Engineer: The target is a c-type cytochrome from Azoarcus taiwanensis: MIAVGLSLPAAQAAEWLPTVFTFGASSAVAADIAKGEELAPRCVACHGAGGNSTIPKYPRLCGQHEEYLLKSMLAFRDGQRDDPEMAPQVMIYEDEDLAGLAAYFAAQKCE

The starting binder is a nanobody: QVQLQESGGGLVQPGGSLRLSCAASGTGARLNNAGWYRQAPGKERELVASITVGGSTYYAESVEGRFTISRDNVKNTLYLQMNSLKPEDTAMYYCRDAKSRSWGQGTQVTVSS

Predicted complex (target, then binder):
Amino acid sequence: MIAVGLSLPAAQAAEWLPTVFTFGASSAVAADIAKGEELAPRCVACHGAGGNSTIPKYPRLCGQHEEYLLKSMLAFRDGQRDDPEMAPQVMIYEDEDLAGLAAYFAAQKCE
Amino acid sequence: QVQLQESGGGLVQPGGSLRLSCAASGTGARLNNAGWYRQAPGKERELVASITVGGSTYYAESVEGRFTISRDNVKNTLYLQMNSLKPEDTAMYYCRDAKSRSWGQGTQVTVSS
């Protein structure tokens, strides 16, 4: 039983499963957590190592929901949230950089 | 798409002044949160000053009190007034629009006797 004529492009193997659409749809921009780790030291002066801020006006980022972190950083960069301290910190970053930072801090344990 | 063009750089003596401009253009181009960065040879690009769409400003410690960022939303243009220039201010100066993630081509500032 050889389905030789049945192998359409390999891309069809699992994509028709209807319930798979609800899984792992996290990215037009794939998060690169290693890139986030590389960039994270630039955040430490305000947010603490691993996002464990001890300065009351700077929120802790450790363990925060990844989607919230990304949404917030995009909002600061793009002018939806007007903050003279955070806007300049994220203005230099591309979407991929912010996605990586969000994934990195979401994975951190608060200490 | 936003295109950015810097101008106003040049050679100036220590203590002198320069005014940089960054004109934004392109279909639907409007400056968002915007800033000036600079890069000296062999160094990383660093933030000099930024201004939000709401007009809030931020300055690097090394330039605070000497530089002034401003914007003209009608002309869609970002400015940097640089006073009391020092040799340490010598760099290529770049304009950045945060939302479009656009950079300009840069304008050279050289402070030398």
């Amino acid at each position: 039983m050889i389905a030789v004529g049945l192998s359409l492009p390999a891309a069809q193997a699992a994509e028709w499963l209807p319930t798979v659409f609800t899984f792992g749809a996290s990215s037009a921009v794939a998060a690169d957590i290693a890139k986030g780790e590389e960039l994270a030291p630039r955040c430490v002066a305000c947010h603490g190592a691993g996002g464990n801020s001890t300065i009351p006006k700077y929120p802790r980022l450790c363990g925060q929901h990844e989607e919230y972190l990304l949404k917030s950083m995009l909002a600061f960069r793009d002018g939806q949230r007007d903050d003279p301290e955070m806007a300049p910190q994220v203005m230099i970053y591309e979407d991929e950089d912010l996605a990586g930072l969000a994934a990195y801090f979401a994975a951190q344990k608060c200490e | 798409q936003v295109q950015l063009q810097e101008s106003g750089g040049g050679l100036v003596q220590p203590g002198g002044s320069l005014r940089l401009s960054c004109a934004a253009s392109g279909t639907g181009a409007r400056l968002n949160n915007a800033g000036w960065y600079r890069q000296a040879p062999g160094k990383e690009r660093e933030l000099v000053a930024s201004i939000t769409v709401g007009g809030s400003t931020y300055y690097a410690e090394s330039v605070e009190g000497r530089f002034t960022i401003s914007r003209d939303n009608v002309k869609n243009t970002l400015y940097l007034q640089m006073n009391s220039l020092k040799p340490e201010d010598t760099a290529m100066y770049y304009c950045r629009d945060a939302k479009s993630r656009s950079w300009g081509q840069g304008t050279q500032v050289t402070v030398s006797s």

How does it sit, numbering each chain sequentially rather than by an antibody scheme?

Analyst: The binder's Asn33, Ser50 and Ala98 surround target Met91, while framework Tyr37 and Trp103 lie against target Ile92. CDR2 reaches target Asp82, Pro84 and Pro88, and CDR3's Arg96 and Arg101 form salt bridges with target Glu94. These structures are models, and every binding outcome is predicted from them rather than measured.

Engineer: What does A98L do? This CDR3 alanine rests against target Arg77 and Met91.

Analyst: Computed binding goes down sharply. The variant has no reliable modeled placement, so I can only infer that leucine is too bulky here.

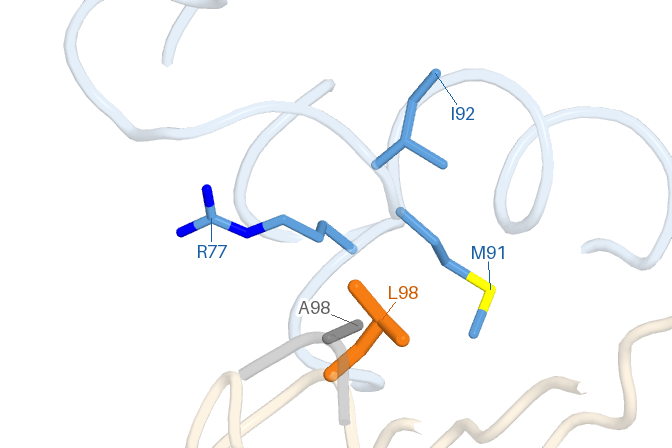
A98L beside target Arg77, Met91 and Ile92, with the old side chain gray, the new one orange and target residues blue. The close-ups each come from a single predicted structure, whose polar contacts are dashed; the description keeps to bonds found in a majority of the models.

Engineer: And G35M, at a CDR1 glycine that only grazes target Met91?

Analyst: Predicted affinity increases, making this variant the incumbent, the design that further substitutions build on. Met35 contacts target Met91 and Ile92, probably filling empty space with nonpolar surface. Binder Arg101 also gains hydrogen bonds to the target backbone, although Tyr37, Ser50 and Thr52 lose contacts.

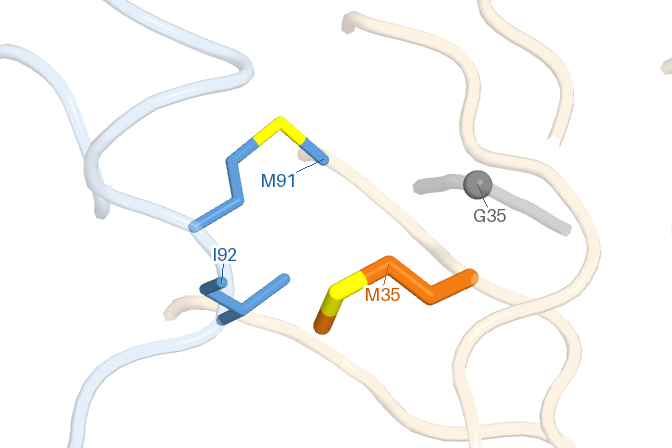
G35M with target Met91 and Ile92.

Engineer: Next door, binder Ala34 hardly reaches target Met91. What about A34M?

Analyst: This is expected to be a stronger binder and becomes the incumbent. Met34 makes scarcely any contact either, but binder Val53 now meets target Gly79 and Asp82. The effect may be indirect, through the positioning of the loops.

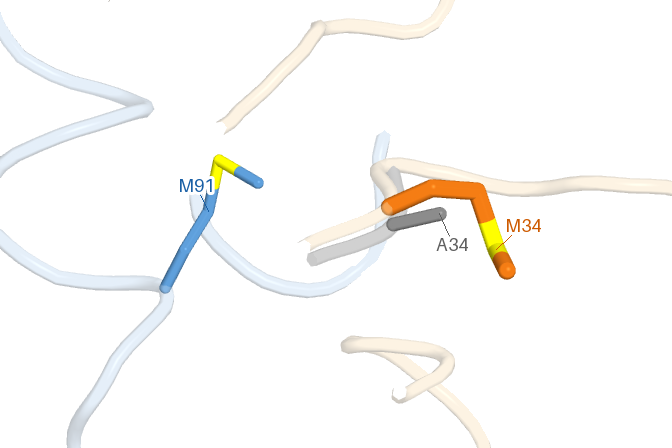
A34M near target Met91.

Engineer: S50I replaces a CDR2 serine that now just brushes target Met91. How does it fare?

Analyst: Computed binding is essentially unchanged, so the incumbent stays. Ile50 lies against target Pro88 and Met91, but added contact alone is apparently not enough.

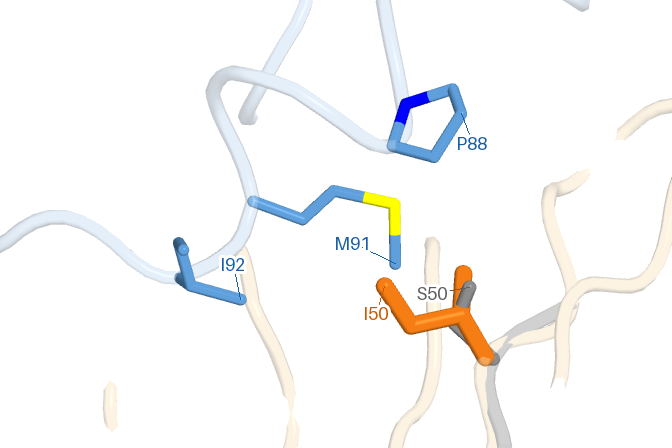
S50I with target Pro88, Met91 and Ile92.

Engineer: And S50M, at the same serine?

Analyst: Computed binding goes up, and Met50 joins Met34 and Met35 in the incumbent. It touches target Pro88 and Met91, as isoleucine does, so its flexible, unbranched chain may simply fit better. The gain comes despite losses elsewhere, including binder Met35's contact with target Ile92.

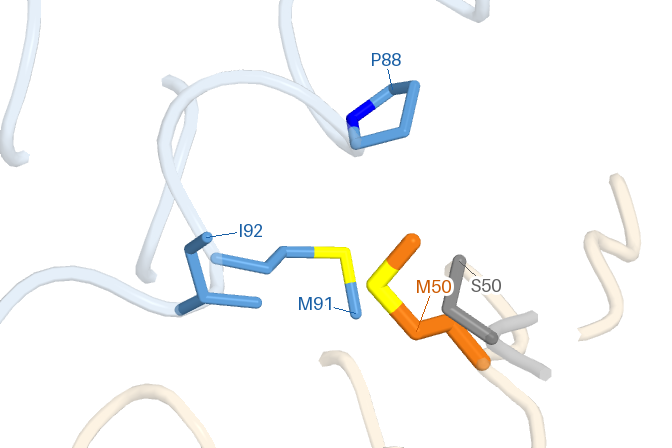
S50M with target Pro88, Met91 and Ile92.

Engineer: Asn33 in CDR1 hydrogen-bonds to the backbone of target Phe76 and Arg77 and leans on Met91. What happens with N33Y?

Analyst: Predicted affinity decreases steeply, and no dependable binding arrangement emerges. The large ring probably cannot fit where the small amide makes its hydrogen bonds.

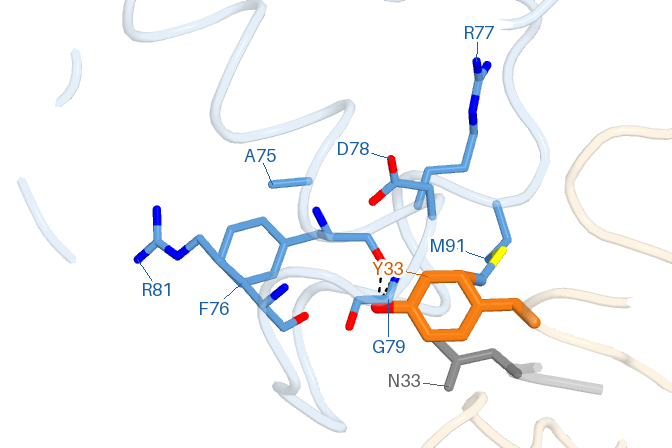
N33Y among target residues including Phe76, Arg77 and Met91.

Engineer: Besides pairing with target Glu94, binder Arg101 bonds to the backbone of target Met91 and Tyr93 and lies against the similarly charged Arg77. What does R101F give?

Analyst: It is computed to be unfavorable. Phe101 touches target Glu94 but cannot form the salt bridge or hydrogen bonds, which likely outweighs any relief from charge repulsion.

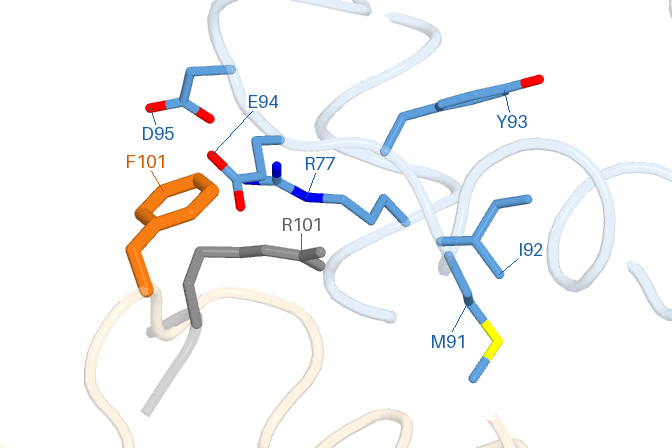
R101F with target Arg77, Met91, Tyr93 and Glu94.

Engineer: How about Y58N? This CDR2 tyrosine bonds to target Pro84's backbone and rests on Pro88.

Analyst: Predicted affinity holds about level, and the incumbent keeps tyrosine. Asn58 still contacts target Pro88. Gains elsewhere, such as binder Asn32 bonding to target Asp78's backbone, may offset the lost hydrogen bond.

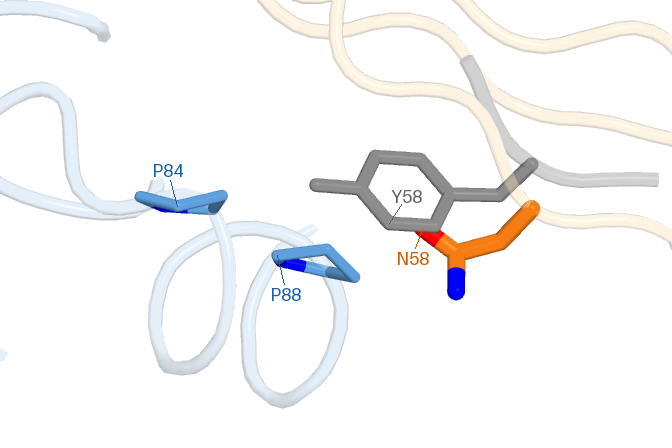
Y58N beside target Pro84 and Pro88.

Engineer: Binder Ala98 now touches target Arg77 and makes a backbone hydrogen bond with it. What about A98K?

Analyst: That variant is expected to be a much weaker binder. Lys98 pairs with target Glu94 and bonds to the backbone of Met91 and Tyr93, but binder Arg101 loses those same backbone bonds. Lysine seems to displace a useful neighbor while bringing positive charge near target Arg77. Together with leucine, it suggests that this position needs to stay small.

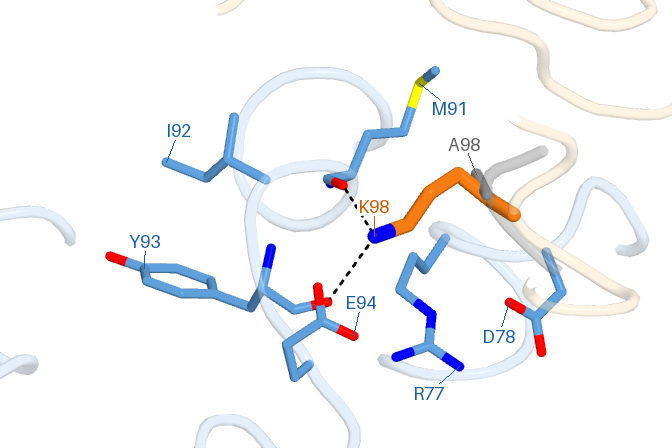
A98K with target Arg77, Met91, Tyr93 and Glu94.

Engineer: G54F changes a CDR2 glycine that skims target Asp82. What follows?

Analyst: There is no appreciable change in computed binding, and glycine stays. Phe54 reaches target Gly79, Arg81 and Asp82, while binder Val53 and Ala98 give up contacts. This polar patch may offer an aromatic ring little reward.

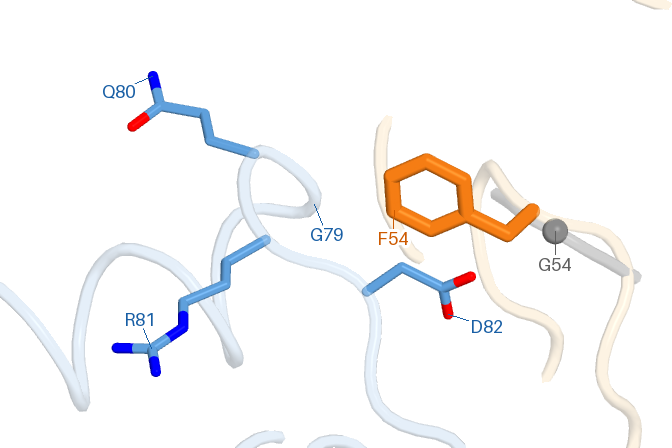
G54F beside target Gly79, Gln80, Arg81 and Asp82.

Engineer: What of R101K, at the binder arginine that engages target Glu94 and the nearby backbone?

Analyst: Predicted affinity decreases. Lys101 pairs with target Asp95 instead, lacks the backbone hydrogen bonds and remains near Arg77, with which binder Ala98 loses contact. Positive charge alone seems insufficient: arginine's guanidinium group can hold several partners in a way neither lysine nor phenylalanine reproduces.

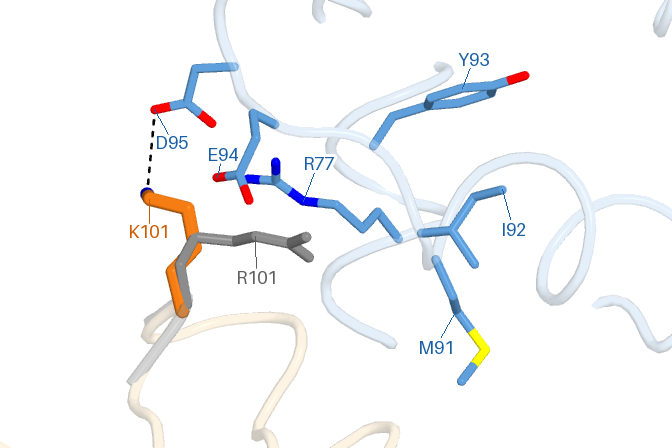
R101K with target Arg77, Met91, Tyr93, Glu94 and Asp95.

Engineer: Binder Met35 sits against target Met91. What does the reversal M35G do in the present incumbent?

Analyst: Computed binding goes down a long way. Gly35 scarcely reaches target Met91, and binder Asn33 loses its contact there too. Framework Tyr37 and Leu47 pick up contacts, but apparently neither they nor Met50 replace the space-filling side chain.

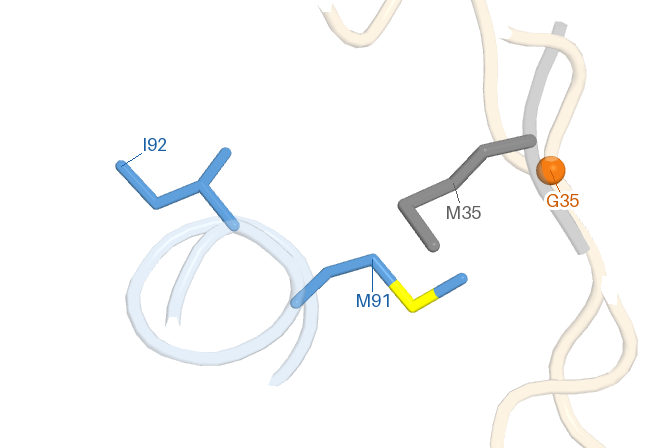
M35G with target Met91 and Ile92.

Engineer: And S56I, where a CDR2 serine lightly touches target Pro84?

Analyst: The substitution is computed to be unfavorable. Ile56 settles against target Pro84 with nothing lost elsewhere, so the contacts do not explain the result.

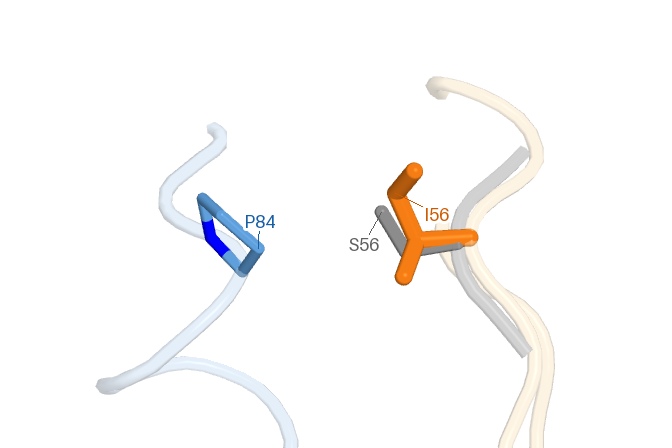
S56I beside target Pro84.

Engineer: What does N33L do to the binder, given that asparagine's bonds to the backbone of target Phe76 and Arg77?

Analyst: A far weaker binder is expected, with no trustworthy placement on the target. Leucine is close to asparagine in size but nonpolar, which suggests that the amide's chemistry matters.

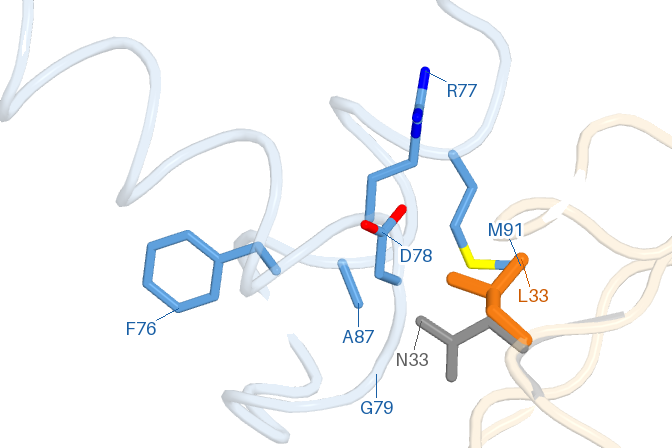
N33L laid onto the incumbent's pose, with target Phe76, Arg77 and Met91.

Engineer: And N33G, removing that same side chain?

Analyst: Computed binding goes down, though less than with tyrosine or leucine. Gly33 lacks the hydrogen bonds and makes only marginal contact with target Met91. Losing the amide probably costs all three variants, with a further penalty when an ill-suited group takes its place.

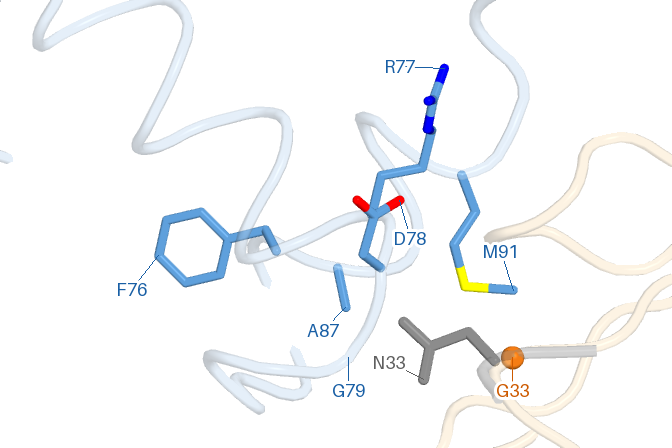
N33G with target Phe76, Arg77 and Met91.

Engineer: Val53 in CDR2 lies against target Gly79 and Asp82. How does V53P fare?

Analyst: Predicted affinity decreases greatly. Pro53 hardly meets either residue, perhaps because proline's constrained backbone reshapes the loop.

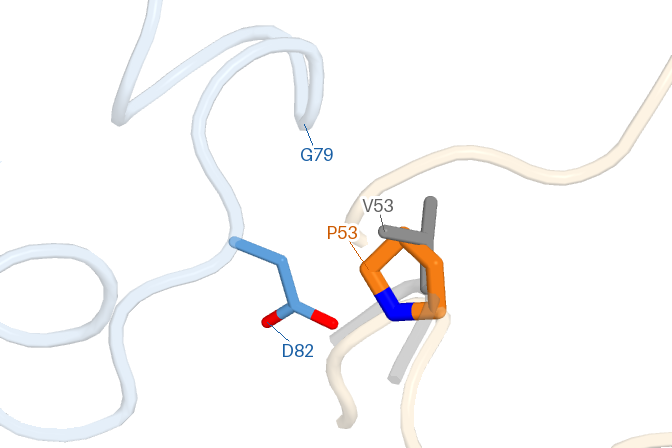
V53P beside target Gly79 and Asp82.

Engineer: Which design comes out best overall?

Analyst: The incumbent carrying A34M+G35M+S50M has a confidently modeled interface and is expected to be a much stronger binder than the start. Its sequence is: QVQLQESGGGLVQPGGSLRLSCAASGTGARLNNMMWYRQAPGKERELVAMITVGGSTYYAESVEGRFTISRDNVKNTLYLQMNSLKPEDTAMYYCRDAKSRSWGQGTQVTVSS

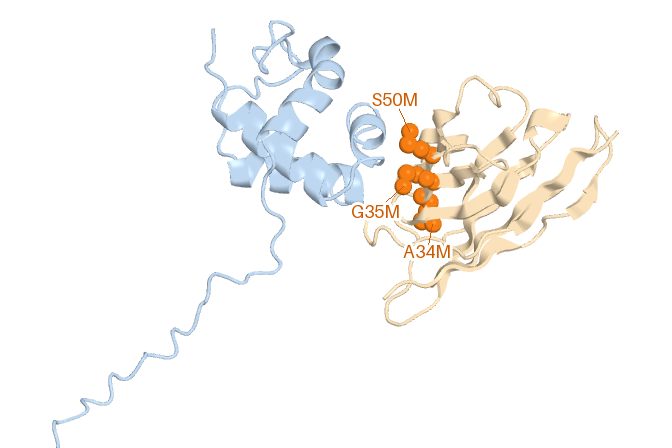
The whole final complex, with the target pale blue, the binder pale orange and the side chains changed by A34M+G35M+S50M as orange spheres.

Engineer: So what does this target want from a binder?

Analyst: The predictions favor flexible nonpolar side chains around target Met91 and Pro88, supplied by binder Met35 and Met50, with Met34 apparently helping indirectly. They also favor specific polar anchors: Asn33's amide against the backbone of target Phe76 and Arg77, and Arg101 engaging target Glu94 and the backbone of Met91 and Tyr93. On the binder, they support keeping Ala98 small and retaining Val53, while position 54 tolerates phenylalanine and 58 tolerates asparagine. They argue against replacing either anchor, emptying position 35, or placing longer side chains at 98, proline at 53 or isoleucine at 56.